# Reshaping a Nanobody Against a Mixed Greasy and Charged Surface

The target was a ribonucleoprotein from the archaeal TACK group, possibly shown here as a single domain. Its binding site posed a mixed chemical problem. Strand residues Leu28, Leu79, Tyr80 and Ile82 offered greasy and aromatic surface, and the loop residues Pro6 and Phe7 added more. Charge ran all around them: Lys5, Lys30, Lys32 and Lys38 were positive, while Asp60 and Glu62 were negative. A binder had to cover the greasy parts without stranding charges or crowding the fit.

Everything below, structures and outcomes alike, was computed; no binding was measured in a laboratory.

Target sequence: MQNLKPFQIETGKKPMEELLKLIGSPVLVKLKNGMSYKGNLVKIDNYMNIYLQNAEEYDDNEKQIASYGDIIIRGNNILYVINPSLA

The binder was a nanobody, a single antibody domain that recognizes its target mainly through three loops, CDR1, CDR2 and CDR3. Residues are numbered sequentially along each chain.

Starting binder sequence: QVQLVESGGGLVQAGGSLRLSCGASGTTSNIVMVGWYRQASGKQRELVASILSSGSTDYADSVKGRFTISRDNAKNTVYLQMNSLKPEDTAVYYCKADKIVRERLRFYWGQGTQVTVSS

In silico complex, binder last:
Amino acid sequence: MQNLKPFQIETGKKPMEELLKLIGSPVLVKLKNGMSYKGNLVKIDNYMNIYLQNAEEYDDNEKQIASYGDIIIRGNNILYVINPSLA
Amino acid sequence: QVQLVESGGGLVQAGGSLRLSCGASGTTSNIVMVGWYRQASGKQRELVASILSSGSTDYADSVKGRFTISRDNAKNTVYLQMNSLKPEDTAVYYCKADKIVRERLRFYWGQGTQVTVSS
Repeated sequence: MQNLKPFQIETGKKPMEELLKLIGSPVLVKLKNGMSYKGNLVKIDNYMNIYLQNAEEYDDNEKQIASYGDIIIRGNNILYVINPSLA
Repeated sequence: QVQLVESGGGLVQAGGSLRLSCGASGTTSNIVMVGWYRQASGKQRELVASILSSGSTDYADSVKGRFTISRDNAKNTVYLQMNSLKPEDTAVYYCKADKIVRERLRFYWGQGTQVTVSS
């Protein structure tokens, strides 16, 4: 059995520091309830709310179920945030 | 391609402990999260514990303080230590890896392992 490399992502650490590096980038935001959102990260406020532009909503099977303009995602709902292009 | 294999399930008395293992093989780069999910008969599958590639962990309220998720990078394995087990913890337990492939999120599931907690 080939040794598994460590579980790694360039993002997904403590939200404050890693999220700030993602401002201006396309991101994927996975929620604790299983939904996910893709959009352009434009702002993170002091309460860890995430502001996305051109957001697309995906269900648990990664099927796109909606498109929104600008949305706000509450930080307490977030499981992880990543720039999928940097993976 | 990631293949996940769970092990460590079985029959245990209430109050007992079990340690589940999720061994991963194949191309394991760009895994963002590994989660343990459980599904009791007749119920929806639920996330019970998760570990991010950063090492950050999170737990469902129903298992906080009793279950611990951890990983051993040298063995390519994620563990779920389950202490103070209750009959309500009876379920099939699955591990799941969330991986980025070509800028898209992909999900890989293990086959599941049965945990039965008798009173």

In the starting model, binder CDR1 residues Ile31, Val32, Met33 and Val34 covered target Phe7, Leu79 and Tyr80. In CDR2, binder Leu52 lay against target Tyr80, and binder Asp58 formed a salt bridge with target Lys32. In CDR3, binder Ile100, Glu103, Leu105 and Phe107 spread across the target from Pro84 to Glu62. This binder was the first baseline. Each step changed one or two residues of the current baseline, and a mutation was carried forward only if the prediction improved.

## Step 1: L105Y

L105Y exchanged a CDR3 leucine for tyrosine. This binder was predicted to bind the target far more loosely than the baseline, which stayed as it was. In the baseline, binder Leu105 rested on target Leu28 and against target Glu62. The model found no reliable placement for Tyr105, so its new contacts cannot be read. Tyrosine is larger than leucine and carries a polar hydroxyl, and a spot suited to a compact greasy side chain may not have accommodated it.

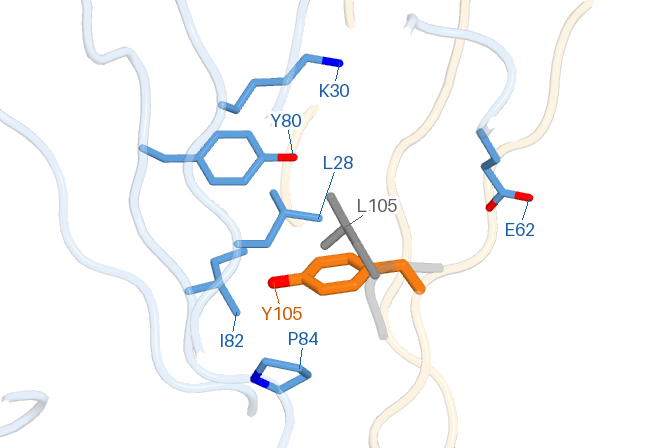
Close-up of L105Y, with the old side chain in gray, the new one in orange and target residues, including Leu28, Lys30 and Glu62, in blue. These views use one predicted model apiece and draw its polar contacts as dashes; the text follows the consensus of the predictions, so the two can differ.

## Step 2: L52E

L52E put a negatively charged glutamate in place of a CDR2 leucine. Checked in silico, it looked like a severe downgrade, and the baseline was kept. Binder Leu52 had been lying against the ring of target Tyr80. No trustworthy pose emerged for Glu52. The likely reason is polarity: a charged side chain is a poor substitute for a greasy one against an aromatic surface.

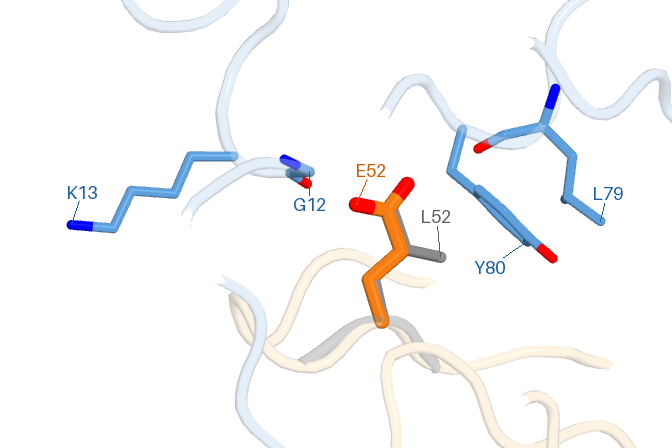
Close-up of L52E, laid onto the earlier design's pose, with target Leu79 and Tyr80 among the residues drawn.

## Step 3: S53T and D58N

S53T and D58N were made together in CDR2. The pair was predicted to weaken binding, so neither mutation was carried forward. Binder Ser53 had touched target Ile9, and binder Asp58 had paired with target Lys32. Neither replacement could be placed with confidence. Asparagine is neutral and cannot keep a salt bridge with lysine, which may have contributed, but the pair was never separated and the blame cannot be assigned.

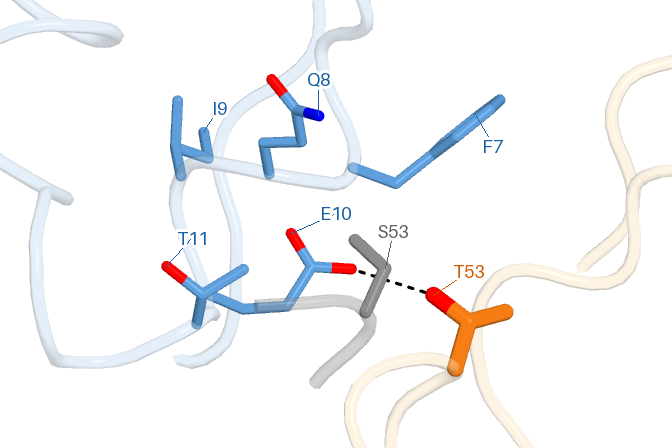
Close-up of S53T, with target Phe7, Gln8 and Ile9 among the residues drawn.

## Step 4: R104Y

R104Y replaced a CDR3 arginine with tyrosine. For this binder, association with the target was predicted to be strongly disfavored relative to the baseline, which remained in place. Binder Arg104 had made no steady contact with the target, and the model could not settle where Tyr104 belonged. The contacts therefore do not explain the size of the loss. They do show that a residue can matter to a prediction without visibly touching the target.

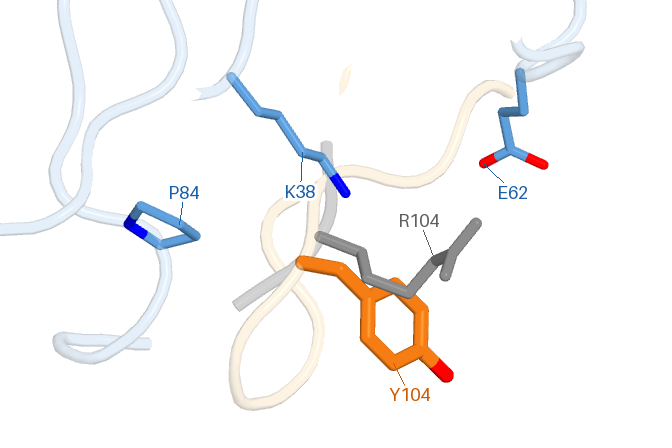
Close-up of R104Y, with target Lys38, Glu62 and Pro84 drawn.

## Step 5: V34I and I100M

V34I in CDR1 and I100M in CDR3 were made together. In this model, the pair appeared to leave the binder no better or worse at binding the target, and the baseline was not replaced. Binder Val34 had touched target Phe7, a contact Ile34 did not hold steadily. Binder Met100 covered the same target residues as Ile100 had: Ile82, Pro84 and Ala87. Methionine is also greasy and is flexible, which may be why it could stand in for isoleucine there.

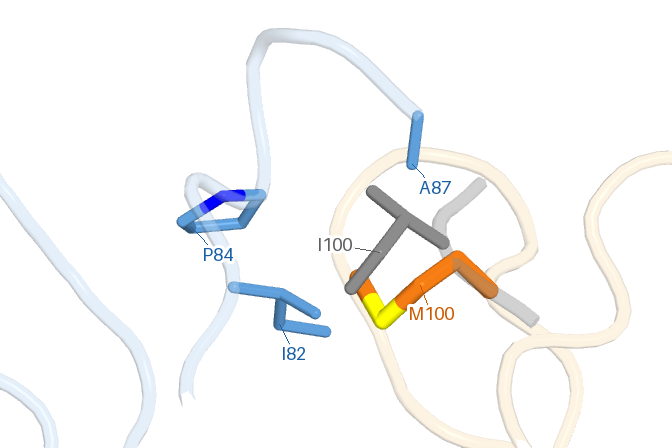
Close-up of I100M, with target Ile82, Pro84 and Ala87 drawn.

## Step 6: R104H

R104H returned to the CDR3 arginine, this time installing histidine. This binder was predicted to bind the target more loosely than the baseline, which was retained. As before, Arg104 had no steady target contact to lose, and His104 had no dependable placement. Histidine is shorter than arginine and usually carries less positive charge. Tyrosine lacks that charge too, so arginine's charge may have been useful here, though no contact in the model confirms it.

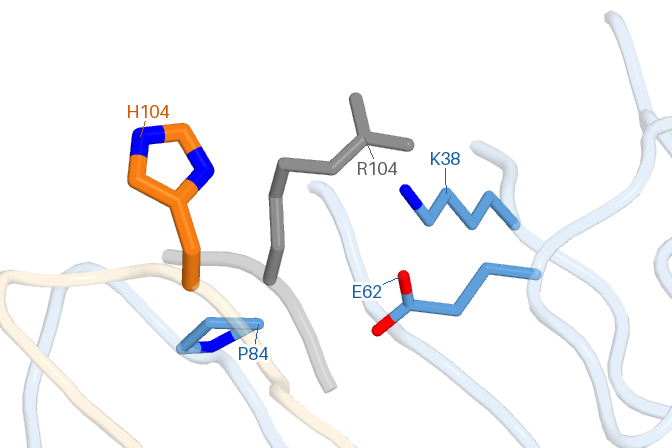
Close-up of R104H, with target Lys38, Glu62 and Pro84 drawn.

## Step 7: L52D

L52D tested aspartate, a shorter acid than glutamate, at the CDR2 leucine. Checked in silico, it looked like a large downgrade, and the baseline did not change. The contact at stake was again the one between binder Leu52 and target Tyr80, and Asp52 could not be positioned reliably. Since both acids fared very poorly, negative charge itself is a more likely culprit than the length of the side chain.

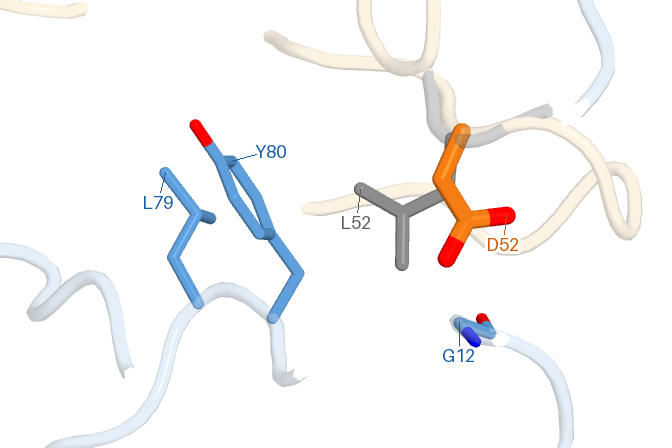
Close-up of L52D, laid onto the earlier design's pose, with target Gly12, Leu79 and Tyr80 drawn.

## Step 8: I100F

I100F placed a phenylalanine at the CDR3 isoleucine. It was predicted to weaken binding greatly, and the baseline stood. Binder Ile100 had nestled against target Ile82, Pro84 and Ala87. The model gave no confident position for Phe100. Phenylalanine is greasy, so polarity cannot be the objection; its bulky, rigid ring may have been too much for a spot that the slimmer methionine had fitted.

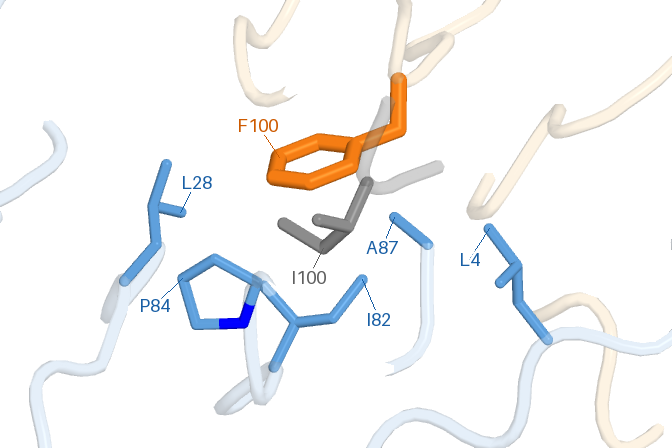
Close-up of I100F, with target Ile82, Pro84 and Ala87 among the residues drawn.

## Step 9: S50R and D58E

S50R and D58E were made together in CDR2. For the binder carrying both, association with the target was predicted to be heavily disfavored relative to the baseline, which was left unchanged. Binder Ser50 had only grazed target Leu79, while binder Asp58 held its salt bridge with target Lys32. Neither new side chain had a dependable pose. Arginine is far larger than serine and brings charge near a greasy leucine, a plausible source of trouble, but the glutamate may have shared in it.

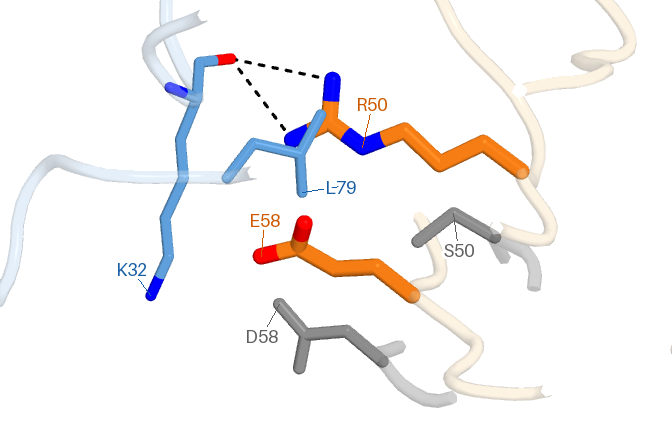
Close-up of S50R and D58E, with target Lys32 and Leu79 drawn.

## Step 10: T28G and D58E

T28G in CDR1 was paired with D58E in CDR2. In this model, the two mutations appeared to leave the binder much worse at binding the target, and the baseline held. The side chain of binder Thr28 had hydrogen-bonded to the backbone of target Lys5. Glycine has no side chain with which to make that bond. Glu58 kept the negative charge of Asp58 but was longer, and its position was unresolved, as was that of Gly28. The two effects cannot be told apart.

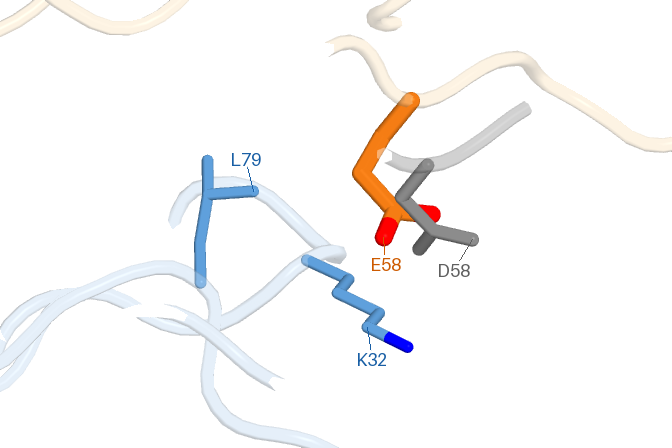
Close-up of D58E, with target Lys32 and Leu79 drawn.

## Step 11: F107D

F107D swapped a phenylalanine near the end of CDR3 for aspartate. This binder was predicted to bind the target about as well as the baseline, so the baseline was kept. Binder Phe107 had lain against target Glu62; Asp107 made only a glancing contact with target Asp60. An acid beside another acid is not an attractive pairing, yet the prediction hardly moved. Phe107 was probably contributing little in that pose.

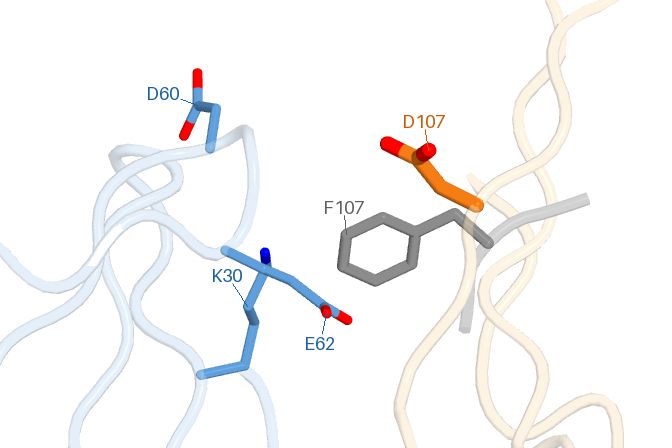
Close-up of F107D, with target Lys30, Asp60 and Glu62 drawn.

## Step 12: L52D and E103Q

L52D was tried again, now joined by E103Q in CDR3. Checked in silico, the pair looked like a large downgrade, and neither mutation was adopted. Binder Glu103 had touched target Pro84 and Ser85 and hydrogen-bonded to Ser85; no reliable pose showed what Gln103 did instead. L52D alone had already produced a loss of this class, so it could account for the result, leaving the effect of E103Q unknown.

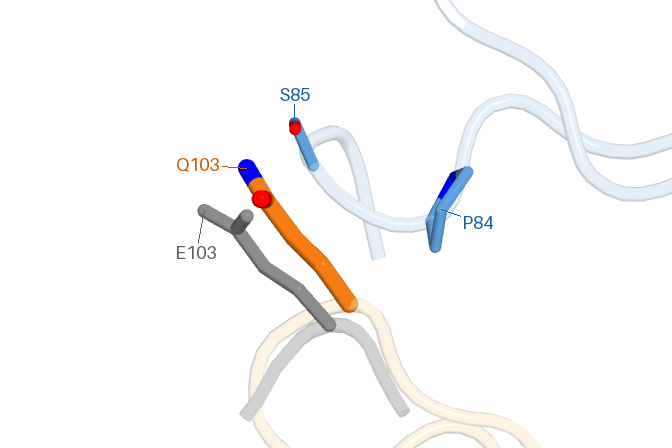
Close-up of E103Q, laid onto the earlier design's pose, with target Pro84 and Ser85 drawn.

## Step 13: F107L

F107L replaced the CDR3 phenylalanine with leucine. It was predicted to improve binding greatly, and this binder became the new baseline. Binder Leu107 still rested against target Glu62, as Phe107 had. The wider change was a shift in the whole pose, after which binder Val32 reached target Ile82 and binder Leu105 reached target Lys30. Leucine is smaller than phenylalanine but still greasy, which may have let the binder settle into this arrangement.

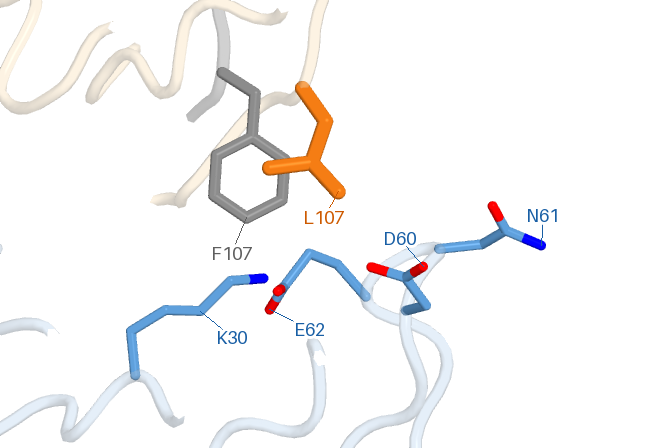
Close-up of F107L, with target Lys30, Asp60, Asn61 and Glu62 drawn.

## Step 14: S56G

S56G removed a serine side chain from CDR2 of the new baseline. For this binder, association with the target was predicted to be favored over the baseline, and the mutation was carried forward. Ser56 had made no steady contact, and Gly56 only brushed target Gln8. The gains lay beside it: the side chain of binder Ser54 hydrogen-bonded to the backbone of target Pro6 and also touched that residue, while the backbone of binder Thr57 hydrogen-bonded to target Gln8. Glycine's small size and flexibility may have helped the loop adapt.

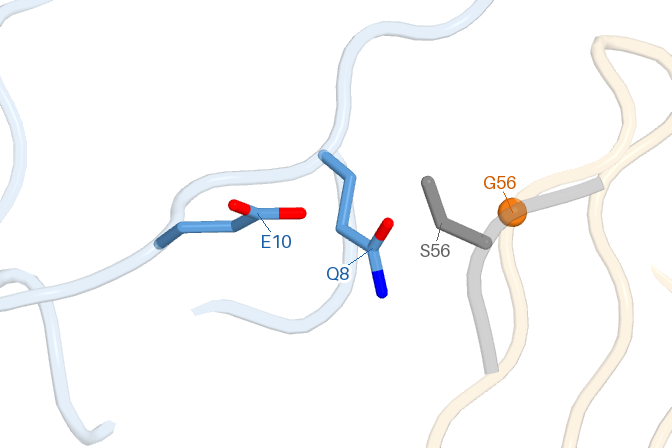
Close-up of S56G, with target Gln8 and Glu10 drawn.

## Step 15: L52E

L52E was tested again, this time on the baseline carrying F107L and S56G. In this model, it appeared to leave the binder far worse at binding the target, and the baseline was unchanged. Binder Leu52 now touched target Pro6 and Gln8 as well as Tyr80, so more contact was at stake than in the original pose. Glu52 again had no trustworthy position. The same inference applies: a charged group suits this largely greasy contact poorly.

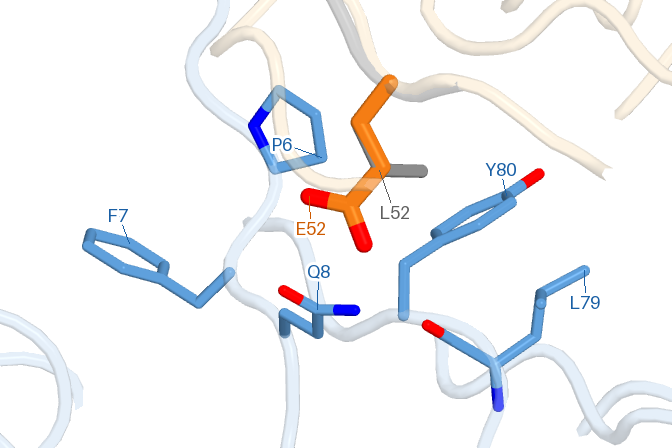
Close-up of L52E, laid onto the earlier design's pose, with target Pro6, Gln8 and Tyr80 among the residues drawn.

## Step 16: L52F

L52F kept position 52 greasy but made it aromatic. This binder was predicted to bind the target more loosely than the baseline, which was kept. The pose shifted. Binder Phe52 touched target Leu79 and Tyr80 but no longer Pro6 or Gln8. Binder Met33 gained target Leu79, while Val32 lost target Leu4, and Ser54 lost both its contact and its hydrogen bond with target Pro6. Phenylalanine's extra bulk probably cost more in the neighboring contacts than it earned.

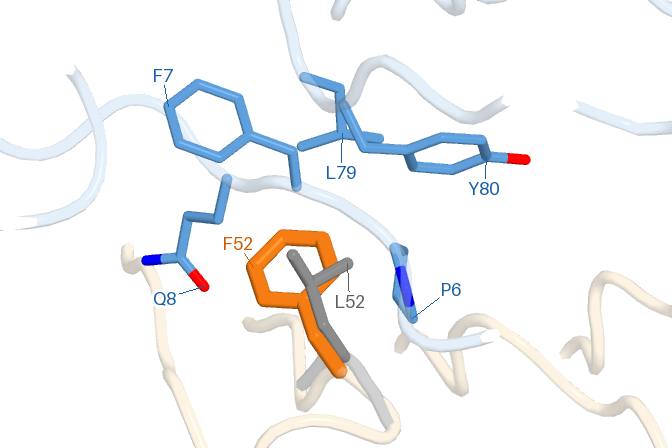
Close-up of L52F, with target Pro6, Gln8, Leu79 and Tyr80 among the residues drawn.

## Step 17: V34R and D58L

V34R in CDR1 and D58L in CDR2 were made together. Checked in silico, the pair looked like a plain upgrade, and both mutations entered the baseline. Residue 34 had no steady target contact before or after. At position 58, the salt bridge with target Lys32 gave way to contact between binder Leu58 and target Leu79, a natural match of two greasy side chains. Binder Val32 also gained target Pro6, and Ser54 gained Lys5, while binder Leu47 lost Leu79 and Leu107 lost Asn61. Leu58 offers the clearer rationale, but the pair was never split, so Arg34 may have contributed.

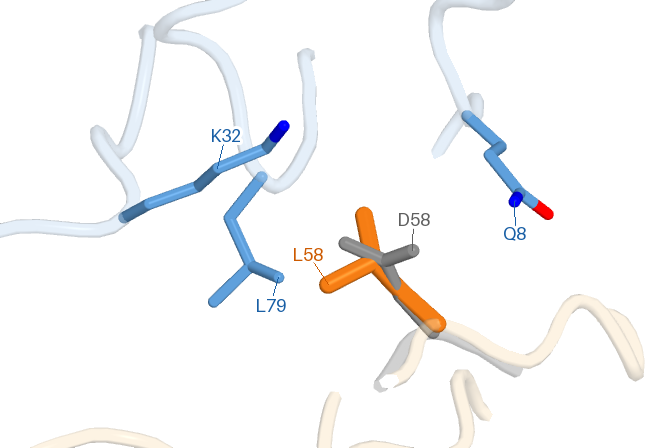
Close-up of D58L, with target Gln8, Lys32 and Leu79 drawn.

## Step 18: L107T

L107T exchanged the CDR3 leucine introduced earlier for threonine. It was predicted to weaken binding, and the baseline was retained. Binder Leu107 had rested on target Glu62, whereas Thr107 only skimmed Lys30, Asp60 and Glu62. Elsewhere, binder Asp98 gained a salt bridge with target Lys30, Met33 gained Leu79 and Leu47 gained Lys32, but Val32 lost Leu4 and Leu58 lost Leu79. Threonine is smaller and more polar than leucine, which may have cost more than the new contacts returned.

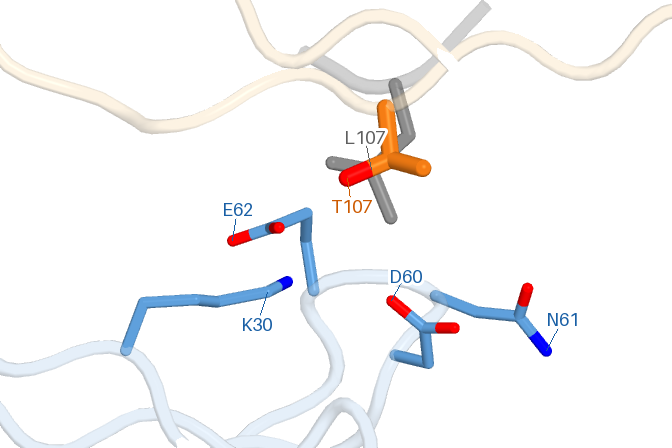
Close-up of L107T, with target Lys30, Asp60, Asn61 and Glu62 drawn.

## Step 19: L107Q

L107Q tried glutamine at the same CDR3 position. For this binder, association with the target was predicted to be disfavored relative to the baseline, which remained the best design. Binder Gln107 kept its contact with target Glu62 and added hydrogen bonds to Lys30 and to the backbone of Asp60. Binder Asp98 also gained contact with target Tyr80. On contacts alone this looked like a gain, so they do not explain the result. One possibility is that glutamine, being polar, paid a price for giving up water that leucine did not.

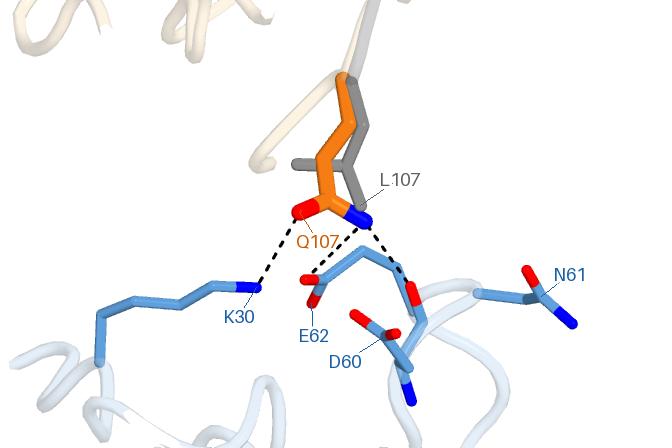
Close-up of L107Q, with target Lys30, Asp60, Asn61 and Glu62 drawn.

## The final design

The best design was the baseline from Step 17, carrying V34R, S56G, D58L and F107L. It was predicted to bind far better than the starting binder, with a confidently modelled interface.

Final binder sequence: QVQLVESGGGLVQAGGSLRLSCGASGTTSNIVMRGWYRQASGKQRELVASILSSGGTLYADSVKGRFTISRDNAKNTVYLQMNSLKPEDTAVYYCKADKIVRERLRLYWGQGTQVTVSS

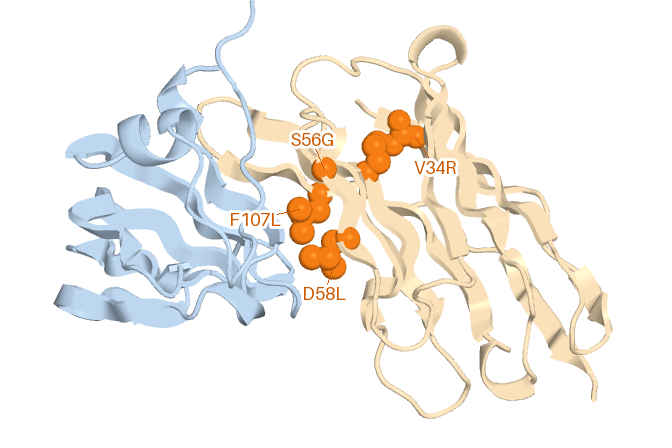
The whole final complex, with the target in pale blue, the binder in pale orange and the side chains that differ from the start shown as orange spheres.

## What this target wants from a binder

The predictions favored a greasy core with selective polar contacts around it. Binder position 52 was the most consistent lesson. Leucine there met target Pro6, Gln8 and Tyr80 in the final model; both acids were predicted to be far worse, and phenylalanine was worse too. A medium-sized, uncharged, greasy side chain is the safest choice.

CDR3 called for similar restraint. Position 107 favored leucine over phenylalanine, aspartate, threonine and glutamine, even when glutamine formed extra hydrogen bonds. Position 105 favored leucine over tyrosine. Position 100 favored isoleucine over phenylalanine, while methionine appeared tolerable, though it was tested only alongside V34I. Arginine at position 104 was best left alone, even though its role remained unexplained.

In CDR2, glycine at position 56 was favored, accompanied by polar contacts from Ser54 and Thr57. Leucine at position 58 looked promising against target Leu79, but it arrived with V34R, and the asparagine and glutamate tried there were also tested only in pairs. The salt bridge to target Lys32 was evidently not essential in the model.

Some residues in the final interface were never varied: binder Val32 and Met33 supplied greasy contact, and Asp98 hydrogen-bonded to target Tyr80. Glu103 contacted target Lys38, Pro84 and Ser85, but its only replacement came alongside the damaging L52D. Keeping these residues is prudent, not proven. Binder Lys96 sat near target Lys30, an unfavorable pairing of like charges that no step addressed.

Overall, the predictions advise against placing acids on the greasy patch around Tyr80, against adding aromatic bulk where leucine or isoleucine already fits, and against judging a mutation by its count of new hydrogen bonds.